Student: The target is a bacterial histidine kinase: MGKIALAEAEKATDAAHKHAQAEAEKSDQLSKTLGISDEEVMKSAAALVEQAVRAGLTEVQVYRFPNTLCTDHGRAINQQEPGWEDTLTGVPKQLYQFWHKSLRPRGYKLRAQIVDFPGGLPGDVSMTLKWG

The starting nanobody, numbered sequentially along the chain, is: EVQLVESGGGLVQPGGSLRLSCAASGFTFSLDVMSWVRQAPGKGLEWVSYILPASGSTNYADSVKGRFTISRDNSKNTLYLQMNSLRAEDTASYYCARFDLARKLFDVWGQGTLVTVSS

This is the structural model for those sequences.
Amino acid sequence: MGKIALAEAEKATDAAHKHAQAEAEKSDQLSKTLGISDEEVMKSAAALVEQAVRAGLTEVQVYRFPNTLCTDHGRAINQQEPGWEDTLTGVPKQLYQFWHKSLRPRGYKLRAQIVDFPGGLPGDVSMTLKWG
Amino acid sequence: EVQLVESGGGLVQPGGSLRLSCAASGFTFSLDVMSWVRQAPGKGLEWVSYILPASGSTNYADSVKGRFTISRDNSKNTLYLQMNSLRAEDTASYYCARFDLARKLFDVWGQGTLVTVSS
Repeated sequence: MGKIALAEAEKATDAAHKHAQAEAEKSDQLSKTLGISDEEVMKSAAALVEQAVRAGLTEVQVYRFPNTLCTDHGRAINQQEPGWEDTLTGVPKQLYQFWHKSLRPRGYKLRAQIVDFPGGLPGDVSMTLKWG
Repeated sequence: EVQLVESGGGLVQPGGSLRLSCAASGFTFSLDVMSWVRQAPGKGLEWVSYILPASGSTNYADSVKGRFTISRDNSKNTLYLQMNSLRAEDTASYYCARFDLARKLFDVWGQGTLVTVSS
């Protein structure tokens, strides 16, 4: 009884895993039901900073995003060119604007950099806030 | 390599409780939105809950609100789902998944753990 039940459980788990992987290709439908707003993302970023300060850290990554959210696909960031902030769109732009208005006057520094190179080309961008 | 491994599933009577765990490795767990997704036998995927990385803000599907609690322990790289007042309709394979906020998709999945609620 237990041996048969275990084998049936393992078989069901394997089948469910393969089915879930196929269903993951339709994850756009699932993601629409989550409804995570830009405001929730911004609040999460603020909480990351607060946790890092309490932990005695001097910097924290607040957001990682694909370079398609940059109008130049991350070129200015990758080359550390002045004006890279003008290439940002979406949540990255909102984070930059909040930092510039509210945190920069208080001495916080904001860094953007490419953090992976799939196929040897610039990939995702990380935004990191530093205060130490 | 990025991995999520679920555990804690099993057979439980209606009204009972289970706690699922999901061990994460190969990525910075503390920075990511984590979620539970389930699939009842012969049915499609159903989102269950998510938890934001730092704020700890959570949300639940209506079908589990008040009975299930998602939590995370970033020091152990572990996601949890406390399931109370279990019903037969909660029978499913439960998957831990990472949600990519910027791409708005689930990009890493565990293998799943089976929960069976039956007399």

Tutor: All structures and outcomes here are computed predictions, untested by experiment.

Student: What does the first trial, Leu31Glu in the binder's CDR1, do?

Tutor: The modelled interface improves, and this becomes the reference, the design that later mutations build on and are compared with. Leucine touches the target's Leu48 and Gln61, while glutamate keeps only Leu48. Elsewhere, binder Ala54 gains target Gln51, and binder Ala102 loses target Pro66. These contacts don't clearly explain the gain.

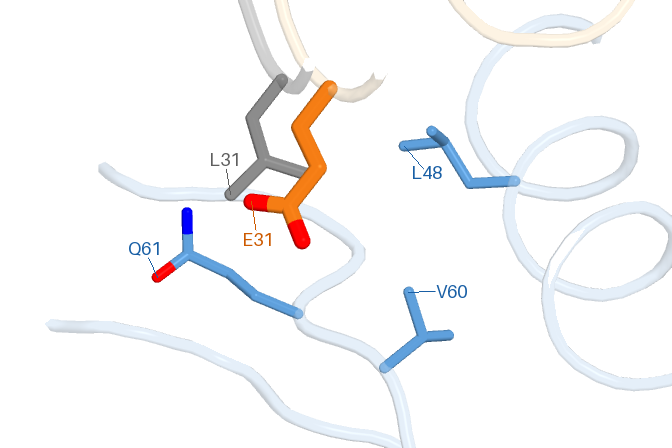
Leu31Glu near target Leu48, Val60 and Gln61, with the old side chain gray, the new one orange and target residues blue. Throughout, dashed lines are the polar contacts of just the one model drawn; the text goes by what most predictions agree on, which may be fewer bonds.

Student: What about Ala54Trp, in CDR2?

Tutor: Predicted affinity falls sharply. Alanine sits against Ala47, Leu48 and Gln51 on a target helix, and with tryptophan the binder cannot be placed reliably. There is probably no room for so large a ring.

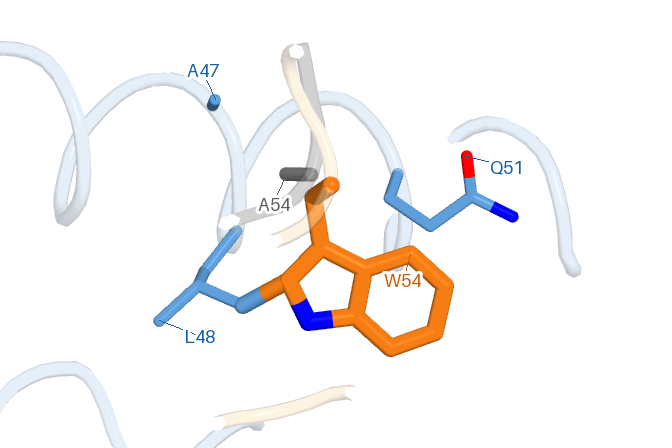
Ala54Trp beside target Ala47, Leu48 and Gln51.

Student: And Leu52Ile, in the same loop?

Tutor: It is a poorer predicted binder. Both side chains touch target Glu40 and Ser44. Binder Pro53 gains a backbone hydrogen bond to Ser44, but binder Glu31 loses target Leu48, and Ala54 loses Gln51. Isoleucine branches nearer the backbone, which may nudge the loop out of position.

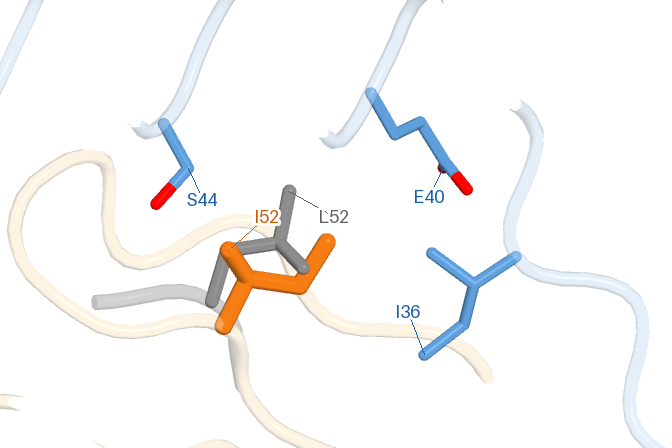
Leu52Ile with target Ile36, Glu40 and Ser44.

Student: How does Tyr50Gln, also in CDR2, fare?

Tutor: The modelled interface deteriorates badly. Tyrosine rests on the target's loop residues Leu34 and Ile36 and hydrogen-bonds to its Glu40. The glutamine variant yields no trustworthy arrangement. An amide can hydrogen-bond, but presumably cannot replace a ring against those hydrophobic side chains.

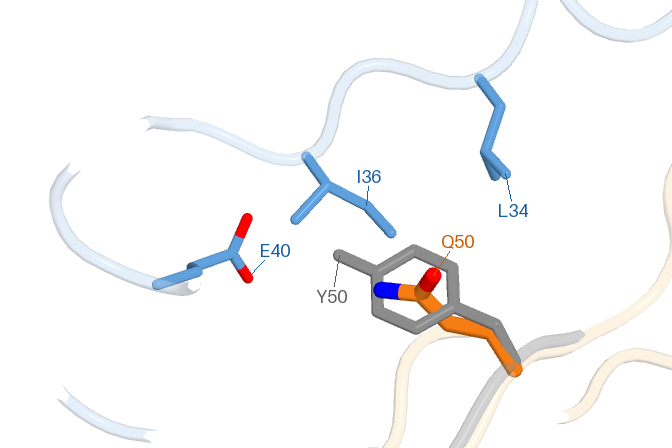
Tyr50Gln laid onto the earlier design's pose, with target Leu34, Ile36 and Glu40.

Student: What happens with Leu101Ala, in CDR3?

Tutor: It is predicted to impair binding. Leucine nestles against target Ile36 and Val41, whereas alanine only grazes Val41 and Tyr63. The binder's Glu31 and Ala54 also lose target Leu48 and Gln51, respectively. A methyl group seems too small for this hydrophobic spot.

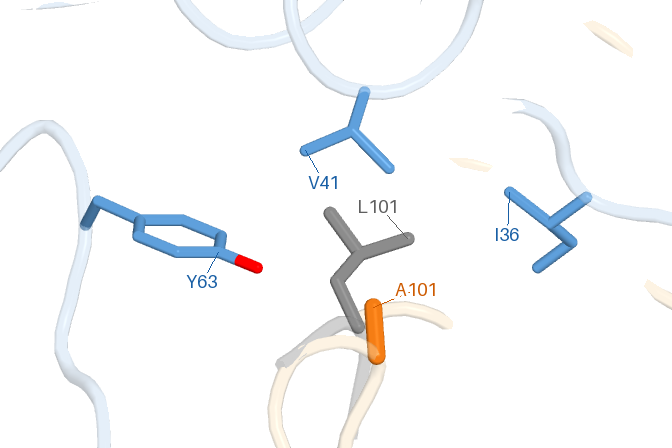
Leu101Ala with target Ile36, Val41 and Tyr63.

Student: What does Leu52Phe do in the binder?

Tutor: Predicted affinity rises, and the mutation joins Glu31 in the reference. Phenylalanine keeps leucine's contacts with target Glu40 and Ser44 and also reaches Ile36. The longer, flat side chain probably covers hydrophobic surface that both leucine and isoleucine leave open.

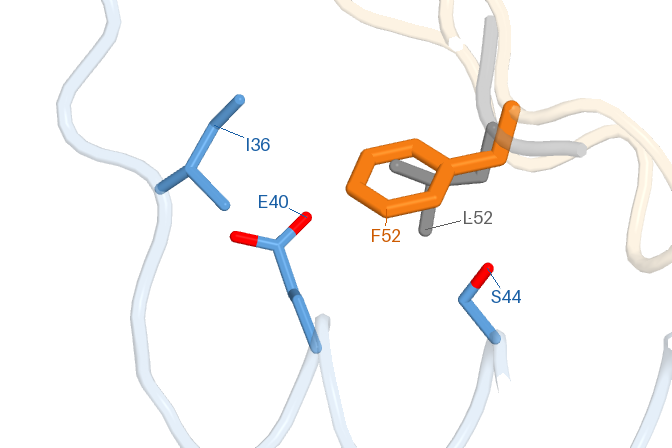
Leu52Phe next to target Ile36, Glu40 and Ser44.

Student: And Phe106Leu, in CDR3?

Tutor: The modelled interface deteriorates. Phenylalanine lies against target Leu30, Ser31 and Leu34. Leucine keeps Leu30 and makes backbone hydrogen bonds to target Ser27 and Ser31, but loses Leu34, as does binder Tyr50. The hydrogen bonds apparently cannot make up for uncovering that leucine.

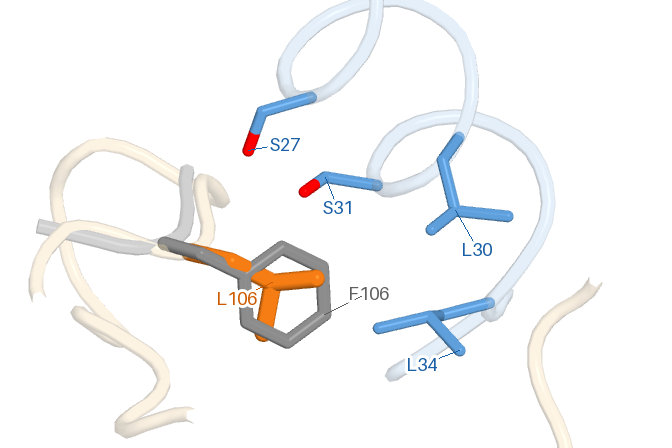
Phe106Leu with target Ser27, Leu30, Ser31 and Leu34.

Student: How about the binder's Leu101Arg?

Tutor: This is a much poorer predicted binder. Arginine keeps target Val41, touches Tyr63 and hydrogen-bonds to Ser44, while binder Phe106 gains a backbone hydrogen bond to target Ser27. But leucine's contact with Ile36 goes, and burying a charge among nonpolar groups is likely costly.

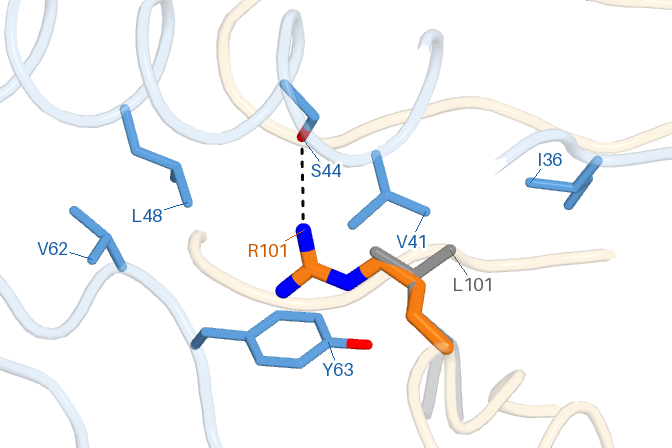
Leu101Arg among target Ile36, Val41, Ser44, Leu48 and Tyr63.

Student: What comes of Tyr50Arg in the binder?

Tutor: Predicted affinity drops steeply. Tyrosine covers target Leu34 and Ile36, and with arginine no dependable complex emerges. Although the target's Glu40 is nearby, a flexible, charged side chain seems no substitute for the ring.

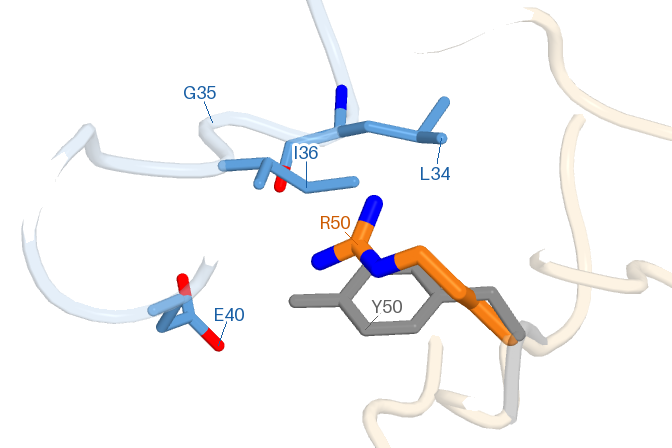
Tyr50Arg laid onto the earlier design's pose, near target Leu34, Gly35, Ile36 and Glu40.

Student: And the binder's Leu101Lys?

Tutor: It is predicted to impair binding severely. Leucine's fit against target Ile36 and Val41 gives way to an uncertain placement of the whole binder. As with arginine, the charge probably suits this greasy site poorly.

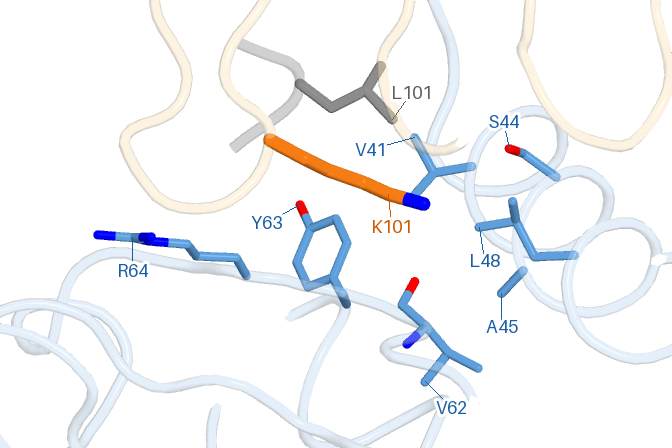
Leu101Lys laid onto the earlier design's pose, near target Val41, Ser44, Leu48 and Tyr63.

Student: What does Arg103Thr do, further along CDR3?

Tutor: The modelled interface deteriorates greatly. Arginine leans on target Pro66 and forms a salt bridge with Asp124. The threonine variant settles into no convincing position, plausibly because a short, neutral side chain cannot supply that bridge.

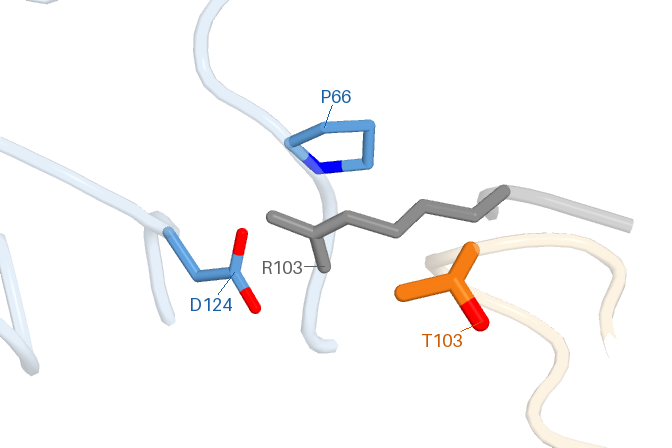
Arg103Thr with target Pro66 and Asp124.

Student: How does the binder take Tyr50Trp?

Tutor: Predicted affinity falls a long way. Tryptophan keeps target Ile36 but loses Leu34, and the binder shifts, its Trp47 leaving target Leu30 and its Phe99 leaving Ser31. Being aromatic appears insufficient here, as the double ring is probably too bulky.

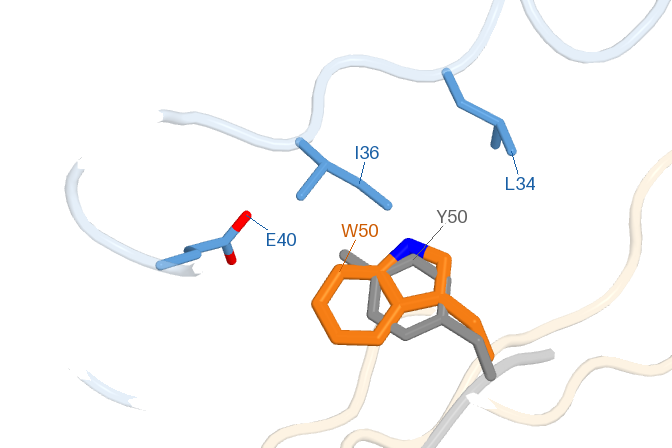
Tyr50Trp beside target Leu34, Ile36 and Glu40.

Student: What about Leu105Ser, in CDR3?

Tutor: Predicted binding is essentially unchanged, and the reference keeps leucine. Either residue only brushes target Ser31, so this side chain seems to contribute little.

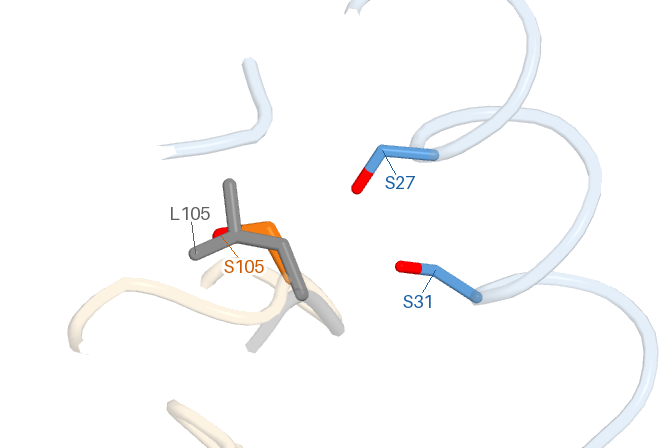
Leu105Ser near target Ser27 and Ser31.

Student: And Leu101Gln in the binder?

Tutor: It makes a far poorer predicted binder. Glutamine keeps target Val41 but loses Ile36. Binder Leu45 gains target Lys26, and Phe106 trades its contact with target Ser31 for a backbone hydrogen bond to Ser27. Glutamine is neutral and near leucine in size, which suggests that polarity is unwelcome here even without a charge.

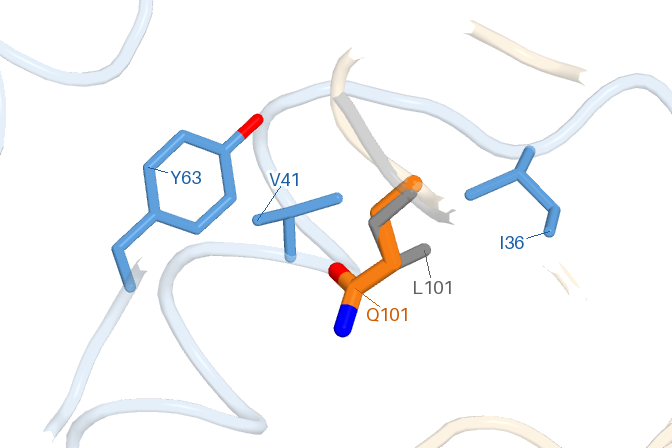
Leu101Gln with target Ile36, Val41 and Tyr63.

Student: What happens with Phe99Tyr, in CDR3?

Tutor: It is predicted to improve binding and is carried into the reference. The ring stays on target Leu34 and Ile36 but leaves Ser31. Binder Leu45 gains target Lys26, and Phe106 gains a backbone hydrogen bond to Ser27. Both gains also appear with Leu101Gln, so the contacts alone don't explain the benefit.

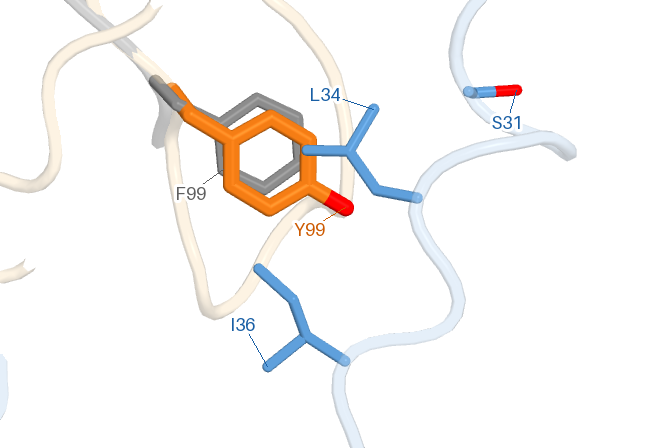
Phe99Tyr with target Ser31, Leu34 and Ile36.

Student: How does the binder's Arg103Lys turn out?

Tutor: Predicted affinity falls heavily. Lysine still touches target Pro66, but the salt bridge to Asp124 disappears. Positive charge alone seems inadequate, and arginine's longer reach and forked tip are probably needed.

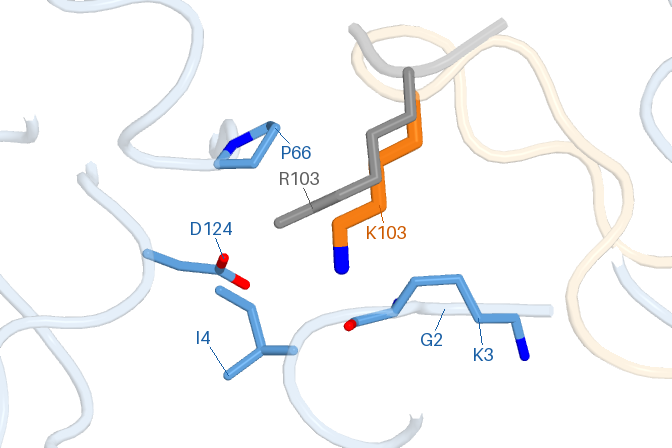
Arg103Lys with target Pro66 and Asp124.

Student: Which design is best overall?

Tutor: The one combining Leu31Glu, Leu52Phe and Phe99Tyr, a far better predicted binder than the start, with a confidently modelled interface: EVQLVESGGGLVQPGGSLRLSCAASGFTFSEDVMSWVRQAPGKGLEWVSYIFPASGSTNYADSVKGRFTISRDNSKNTLYLQMNSLRAEDTASYYCARYDLARKLFDVWGQGTLVTVSS

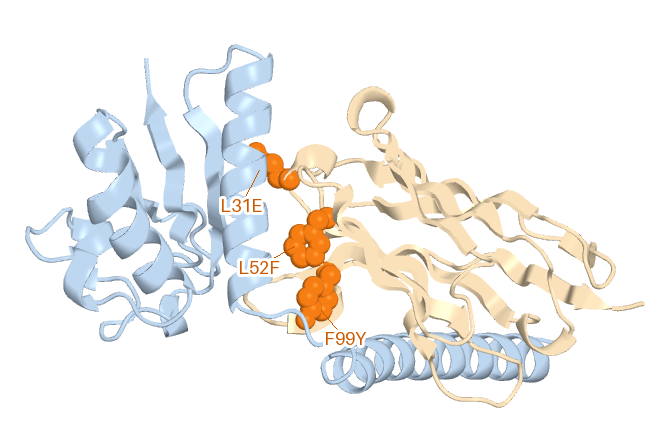
The final complex, with the target pale blue, the binder pale orange and side chains that differ from the start as orange spheres.

Student: So what does this target want from a binder?

Tutor: The predictions favor close-fitting cover for its hydrophobic Leu30, Leu34, Ile36 and Val41. On the binder, that means single rings at Tyr50, Phe52, Tyr99 and Phe106, and nonpolar Leu101. The framework's Val37, Leu45, Trp47 and Trp109 also meet this patch, though no trial varies them. Beyond it, the predictions favor Arg103 for the salt bridge to target Asp124, small Ala54 against the helix, and glutamate over leucine at binder position 31, for unclear reasons. Position 105 tolerates serine.

They disfavor tryptophan at binder positions 50 and 54, glutamine or arginine at 50, isoleucine at 52, small, polar or charged residues at 101, leucine at 106, and even lysine at 103. In these models, an extra hydrogen bond is no guarantee of a better design when hydrophobic contact is lost.